# Edits to a helical minibinder against an ACT domain-containing protein

The surface that the binder covers is made up of a helix, a neighboring stretch of strand and the loops around them. It belongs to an ACT domain-containing protein from Natranaerobius trueperi, and it offers both nonpolar side chains and exposed backbone. The binder is an 83-residue minibinder with two helices. All structures and binding outcomes described here are computed, and none has been measured.

Target sequence: MSVVIMLNDRSGALAEVLKVLAAARANVLTINQGIPIHGVSNVSIFFDTQFLILDIQTVIQNIEQLQNVKSVEVVGQKDSN

Starting binder sequence: SSIKLSKRQKKFLKDTAERLLKNLKTQMEILEARAEAIPELPEEEREKAYAYHERTRRHLESFIEELKELIKEAEEELEEAES

Predicted structure:
């Protein structure tokens, strides 16, 4: 599953996202840096949903609610369940 | 906001951050190797290529530092939980 996350340009924003994913047992495989737009960092995160303990919509909502996250866009989804 | 993780979740997070750190360092090596070819580009393209390289390198370095701090924090918290 791939998401593109728009982060505020503040220290610790990526760490907060990773903590949400770890709490849900999402296995993060890779991250890729996007081009910043007006001080907003874009990060693409690819993670495995095979062992997720929350539904994916809940995980997305938990990321979206982070103070340093402006938006989350689902780019690709593979449901291995 | 503060996210509380169990001891097991902190170990999982630390392991994830360590794998991503290795992956980002490899991405940095590739970026630097590709930059060696920038002088071979048509002159009109070099300035943009250097700017892209600098911007990308800076963001990779920022992510690498965040992962290092996250690993250090997780190690300290796991050690405190054992005492």
């Amino acid at each position: 599953m791939s998401v593109v996350i728009m982060l505020n340009d503040r220290s610790g924003a990526l760490a907060e996202v990773l903590k949400v994913l770890a709490a849900a047992r999402a296995n993060v495989l890779t991250i890729n840096q996007g081009i910043p737009i007006h001080g907003v960092s874009n990060v693409s995160i690819f993670f495995d949903t095979q062992f997720l303990i929350l539904d994916i919509q809940t995980v997305i909502q938990n990321i979206e609610q982070l103070q340093n996250v402006k938006s989350v866009e689902v780019v690709g989804q593979k449901d291995s369940n | 906001s503060s996210i509380k993780l169990s001891k097991r979740q902190k170990k999982f997070l630390k392991d994830t951050a360590e794998r991503l750190l290795k992956n980002l360092k490899t991405q940095m090596e590739i970026l630097e190797a590709r930059a060696e070819a920038i002088p071979e580009l048509p002159e009109e393209e070099r300035e943009k290529a250097y700017a892209y390289h600098e911007r990308t390198r800076r963001h990779l370095e920022s992510f690498i530092e965040e992962l290092k701090e996250l690993i250090k924090e997780a190690e300290e918290e796991l050690e405190e939980a054992e005492s």

In the starting model, the binder's first helix runs from target A22 and A23 to the strand that carries target V28 and I31. Its second helix crosses target Q33, L14 and A15 and ends its contacts near target K19. Each mutant is made from the working design, meaning the best design so far, and is compared with it. Edits always refer to binder positions.

## 1. N23Q

N23Q is predicted to improve binding. In the first helix, binder N23 only grazes target T30 and I31. Glutamine carries the same amide one methylene farther out, where it hydrogen-bonds to the backbone of target L29 and rests against target T30. The added reach probably lets the amide use the strand's exposed backbone. This mutant becomes the working design.

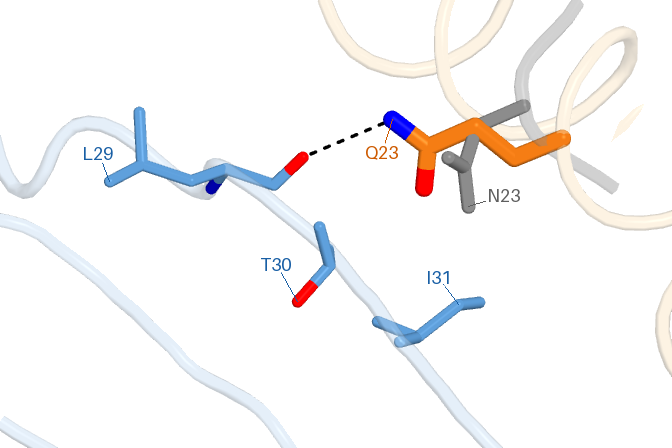
N23Q is shown beside target L29, T30 and I31, with the old side chain in gray, the new one in orange and target residues in blue. Here and below, any dashes link polar atoms that lie close in one sampled model; some don't hold up in repeat predictions, and the text doesn't count them.

## 2. L24F

L24F comes out behind in the prediction. Binder L24, in the first helix, lies against target I31. Phenylalanine keeps that contact and also reaches target L14, while binder H59 loses its hydrogen bond to target Q33. The ring may be too bulky to fit without shifting its neighbors. The working design keeps leucine.

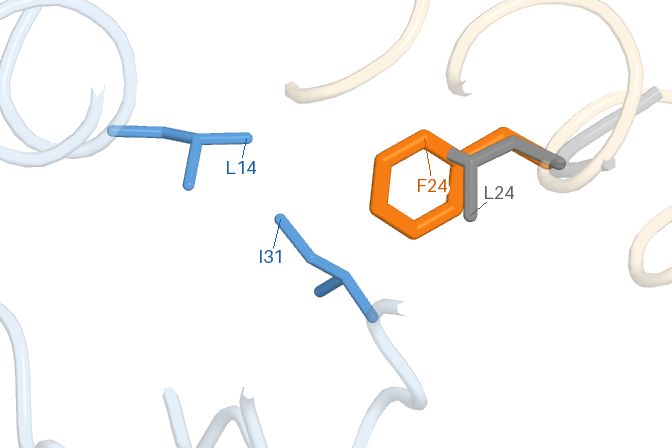
L24F is shown with target L14 and I31.

## 3. Q27H/L67I

The pair Q27H/L67I leaves predicted binding about the same. Binder Q27, in the first helix, hydrogen-bonds to target N32 and the backbone of target I31, whereas histidine only brushes them. In the second helix, isoleucine at 67 sits more firmly against target L14 than leucine does, but binder E66 loses its contact with that side chain and its bond to the backbone of target A13. Gains and losses may cancel, though the edits cannot be separated. Neither is kept.

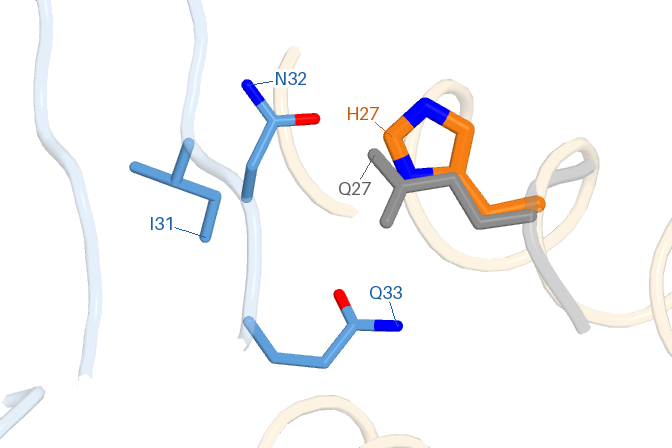
Q27H is shown with target I31, N32 and Q33.

## 4. Q23I/L60P

With Q23I/L60P, the mutant falls far behind in the prediction. Isoleucine at 23 has no amide for the backbone of target L29 and hardly meets the strand. Position 60 only skims target Q33 with either side chain, but proline lacks a backbone NH and may distort the second helix. Binder S62 gains a contact with target R10, while binder Q27 loses its bonds to target I31 and N32, and binder E66 its bond to target A13. Either edit could be responsible, and both are discarded.

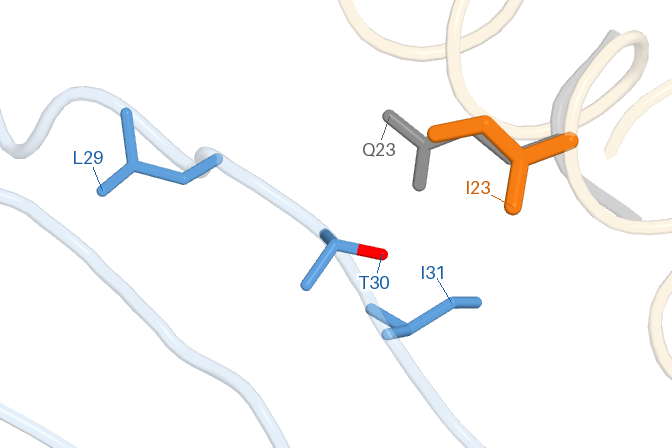
Q23I is shown with target L29, T30 and I31.

## 5. R55E

R55E makes no appreciable difference to predicted binding. Binder R55, in the second helix, has only a glancing contact with target Q33, and glutamate instead leans on target P36 in a loop. Binder Q23 and Q27 gain bonds to the backbone of target I31 and Q33, respectively, and binder Y52 meets target I35, while binder H59 loses its bond to target Q33. Charge seems to matter little at position 55. Arginine stays.

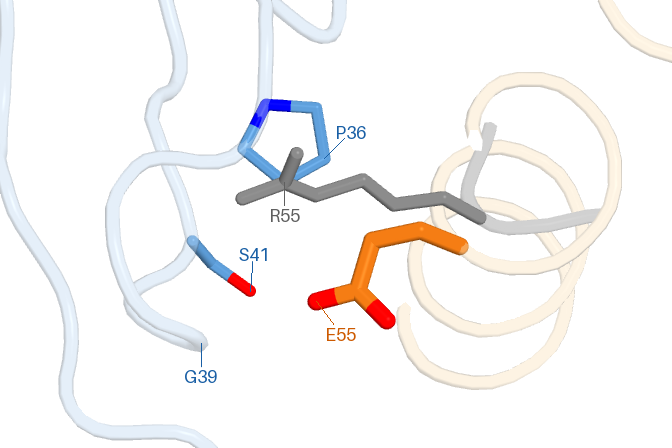
R55E is shown with target P36, G39 and S41.

## 6. E66Y

E66Y is predicted to impair binding severely. Binder E66, in the second helix, hydrogen-bonds to the backbone of target G12, A13, L14 and A15, where a loop turns into the target's helix. The first turn of a helix has unpaired NH groups and a partial positive charge, which suit a carboxylate. The tyrosine mutant cannot be placed reliably on the target, plausibly because a large neutral ring cannot supply this cap. Glutamate is retained.

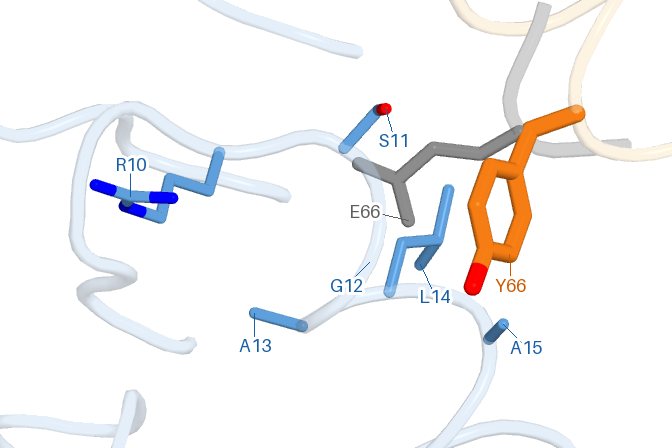
E66Y is shown with target R10, S11, G12, A13, L14 and A15.

## 7. L13F

In the prediction, L13F comes out far behind. Binder L13, in the first helix, nestles among L18, K19 and A22 of the target's helix. With phenylalanine, the model yields no trustworthy arrangement of the complex, so new contacts cannot be described. The site is probably too tight for an aromatic ring, and the edit is dropped.

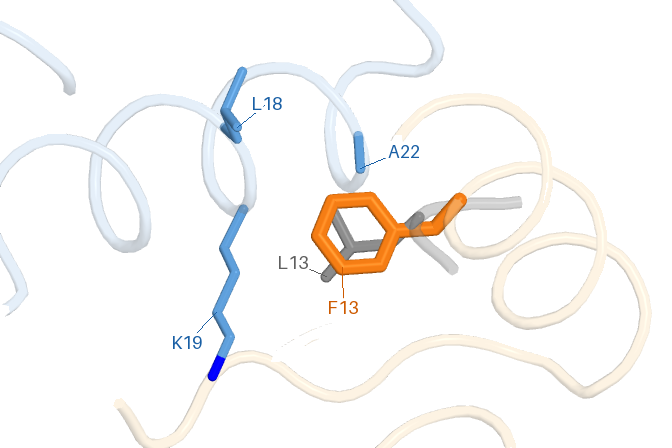
L13F is shown with target L18, K19 and A22.

## 8. L13I

L13I brings a large loss in predicted binding. Isoleucine still meets target K19 and A22 but no longer reaches target L18. Binder Q23 and Q27 gain strand contacts, while hydrogen bonds are lost from binder Q9 to target A23, binder H59 to target Q33 and binder E66 to target A13. Isoleucine is as large as leucine but branches closer to the backbone. Taken with the phenylalanine result, this suggests that the site selects for shape as well as hydrophobicity. Leucine remains.

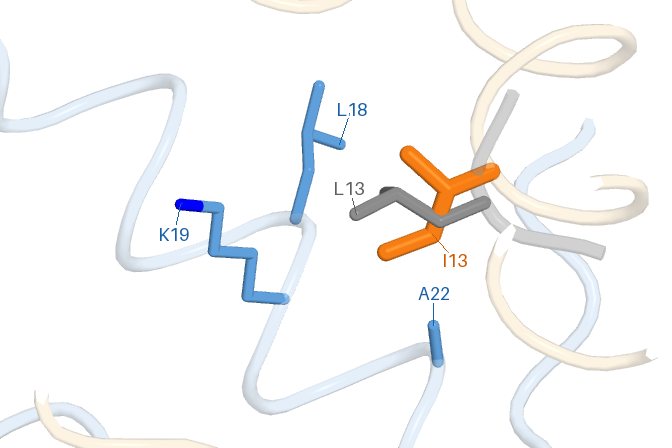
L13I is shown with target L18, K19 and A22.

## 9. E66R

E66R is predicted to impair binding. Arginine makes none of glutamate's bonds to the backbone of target G12 through A15 and merely brushes target S11. Binder F63 gains a contact with target S11, and binder Q27 loses its bonds to target I31 and N32. A positively charged hydrogen-bond donor is a poor partner for backbone NH groups, which fits the capping role inferred for glutamate. The working design is unchanged.

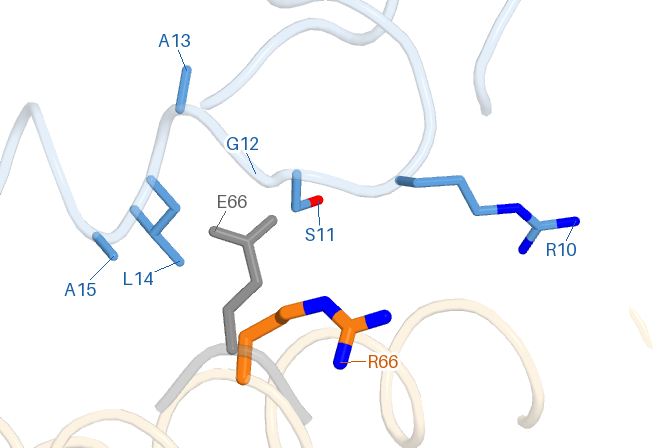
E66R is shown with target R10, S11, G12, A13, L14 and A15.

## 10. L67F

The L67F mutant comes out behind in the prediction. Binder L67 lightly touches target L14 and L18, and phenylalanine presses against both. Binder Q23 and Q27 also gain bonds to the strand's backbone, and binder Y52 meets target I35. These added contacts do not explain the outcome, though the ring may strain the fit within the binder or against the target. The edit is not carried forward.

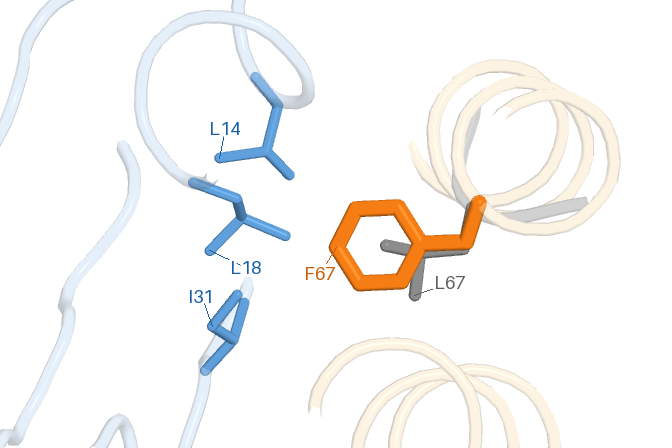
L67F is shown with target L14, L18 and I31.

## 11. Q9E/E66Y

Together, Q9E/E66Y are predicted to impair binding greatly. In the working design, binder Q9 of the first helix hydrogen-bonds to the backbone of target A23, and binder E66 caps the target's helix. The mutant has no dependable modelled position on the target. Since E66Y does the same alone, this result says little about Q9E. Both edits are set aside.

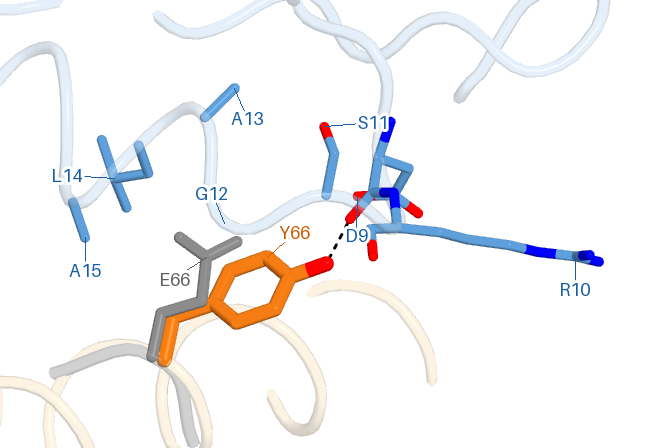
E66Y is shown with target D9, R10, S11, G12, A13, L14 and A15.

## 12. E80A

E80A comes out level with the working design in the prediction. Position 80 lies near the end of the second helix, and neither glutamate nor alanine makes lasting contact with the target. Binder H59 loses a hydrogen bond to target S41, with no evident cost. The result fits a position away from the interface, and glutamate is left in place.

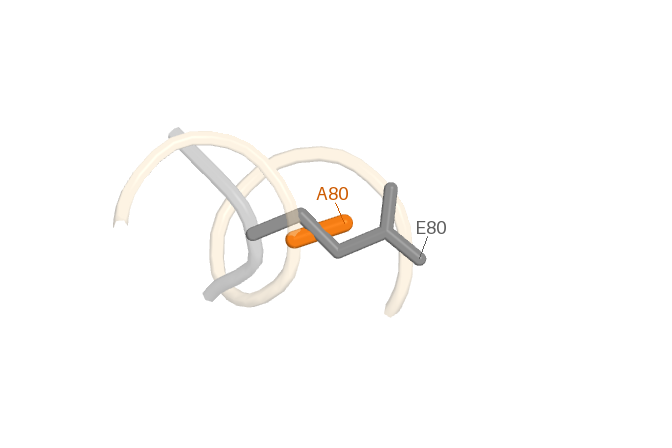
E80A is shown with no target residue close enough to be drawn.

## 13. Q23A

Predicted binding is impaired by Q23A. Alanine is too short to stay in touch with the target, so the bond to the backbone of target L29 and the contact with target T30 disappear. Binder H59 also loses its bonds to target Q33 and S41. Glutamine outperforms both asparagine and alanine here, which suggests that the position benefits from a polar group with enough reach. Glutamine is kept.

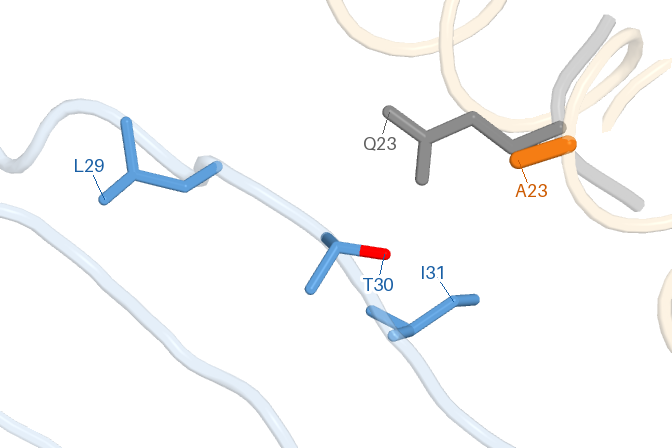
Q23A is shown with target L29, T30 and I31.

## 14. E66D

Predicted binding holds steady with E66D. The shorter aspartate still hydrogen-bonds to the backbone of target G12, A13 and L14, although it gives up the bond to target A15 and the contact with the side chain of target L14. Set against tyrosine and arginine, this suggests that the carboxylate matters more than its exact reach. The working design keeps glutamate.

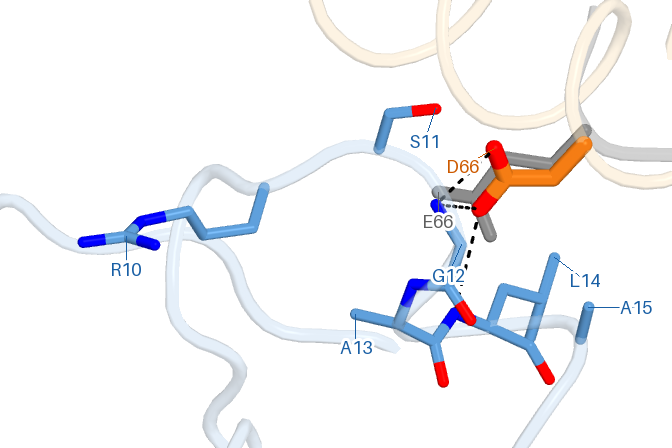
E66D is shown with target R10, S11, G12, A13, L14 and A15.

## 15. F63N

F63N comes out ahead in the prediction. Binder F63, in the second helix, lies against target L7, L14 and V43. Asparagine keeps only target L14 from that group and adds a hydrogen bond to target Q33. Binder Q23 and Q27 gain bonds to the backbone of target I31 and Q33, respectively, and binder S62 bonds to target S11.

The smaller polar side chain may let the helix settle more comfortably while giving target Q33 a partner. The new strand bonds are unlikely to be the whole reason, since they also appear in mutants that are no better. F63N joins N23Q in the working design.

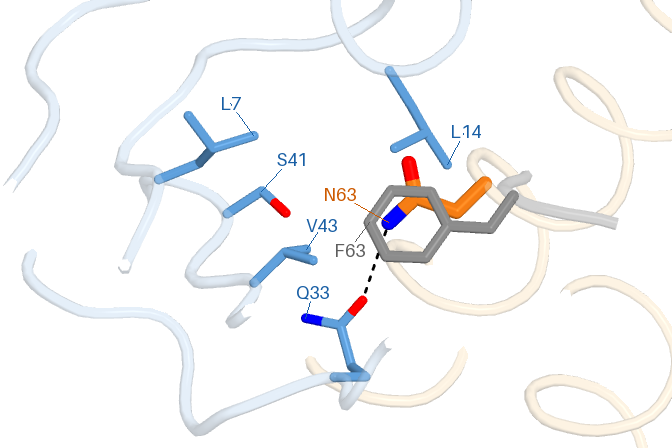
F63N is shown with target L7, L14, Q33, S41 and V43.

## 16. Y52A/S62L

The double mutant Y52A/S62L is predicted to impair binding. Both positions lie in the second helix and face target loops. Binder Y52 rests on target I35, which alanine cannot reach. Binder S62 hydrogen-bonds to target S11, whereas leucine has no hydroxyl and only grazes target D9. Either loss could matter, and neither edit is adopted.

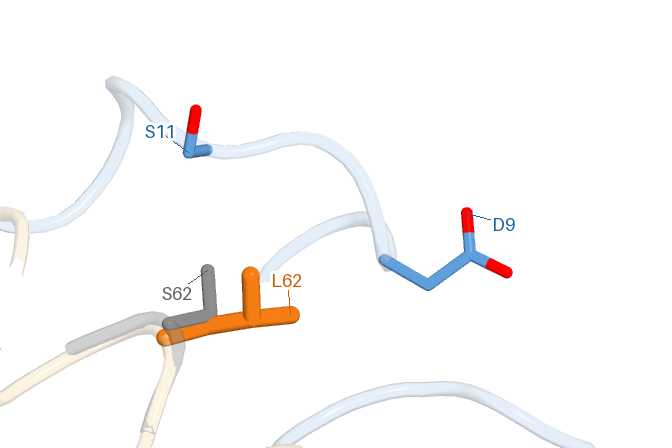
S62L is shown with target D9 and S11.

## 17. Q9E/E66D

Q9E/E66D is predicted to improve binding. Binder Q9 now makes only slight contact with target A22 and A23, and glutamate instead forms a salt bridge with target R25. Aspartate at 66 preserves the cap, bonding to the backbone of target G12, A13 and L14 where glutamate bonds to G12, L14 and A15. Binder L70 gains a contact with target K19, binder S62 loses its bond to target S11, and binder R8 comes close to the like charge of target R25.

The salt bridge is a plausible source of the gain, given that E66D alone makes no difference. That comparison precedes F63N, however, and Q9E is never tested alone, so the credit stays with the pair. Both edits are carried forward.

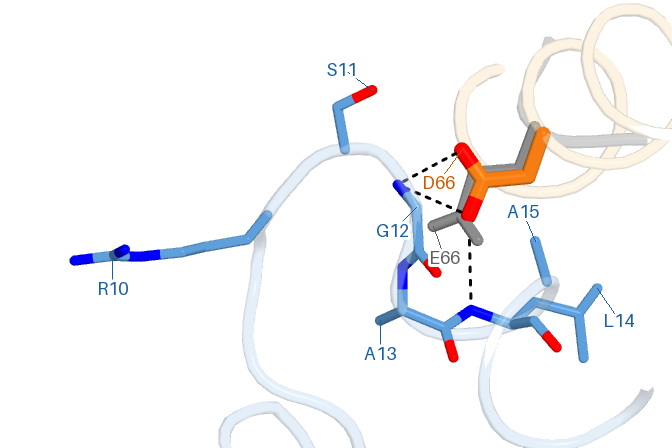
E66D is shown with target R10, S11, G12, A13, L14 and A15.

## The final design

The best design overall carries Q9E/N23Q/F63N/E66D. It comes out far ahead of the starting binder in the prediction, and its interface is modelled with confidence.

Final binder sequence: SSIKLSKREKKFLKDTAERLLKQLKTQMEILEARAEAIPELPEEEREKAYAYHERTRRHLESNIEDLKELIKEAEEELEEAES

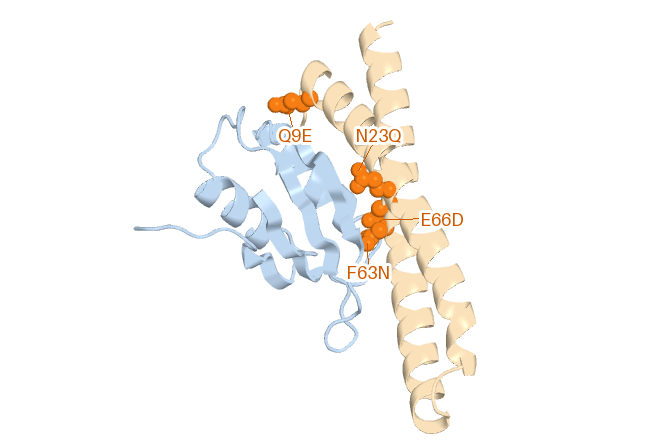
The whole final complex is shown with the target in pale blue, the binder in pale orange and the side chains that differ from the start as orange spheres.

## What this target wants from a binder

The predictions favor a carboxylate, from glutamate or aspartate, at binder position 66, facing the backbone at the start of the target's helix. They also favor leucine at binder position 13, fitted among target L18, K19 and A22. Along the strand, they prefer glutamine at binder 23, which reaches the backbone of target L29 and I31, and at binder 63 they prefer asparagine, paired with target Q33, to phenylalanine.

Glutamate at binder 9, opposite target R25, is favored in combination with aspartate at 66. Binder F12, R19, L20, L70 and E73 also carry the modelled interface, the last through a salt bridge with target K19, but none is varied here.

The predictions disfavor tyrosine or arginine at binder 66, isoleucine or phenylalanine at 13, alanine at 23, and phenylalanine at 24 or 67. Proline at 60 and the changes at 52 and 62 are suspect, although they are tested only in pairs. Overall, the modelled surface rewards well-placed polar groups and closely fitting aliphatic side chains more than added hydrophobic bulk.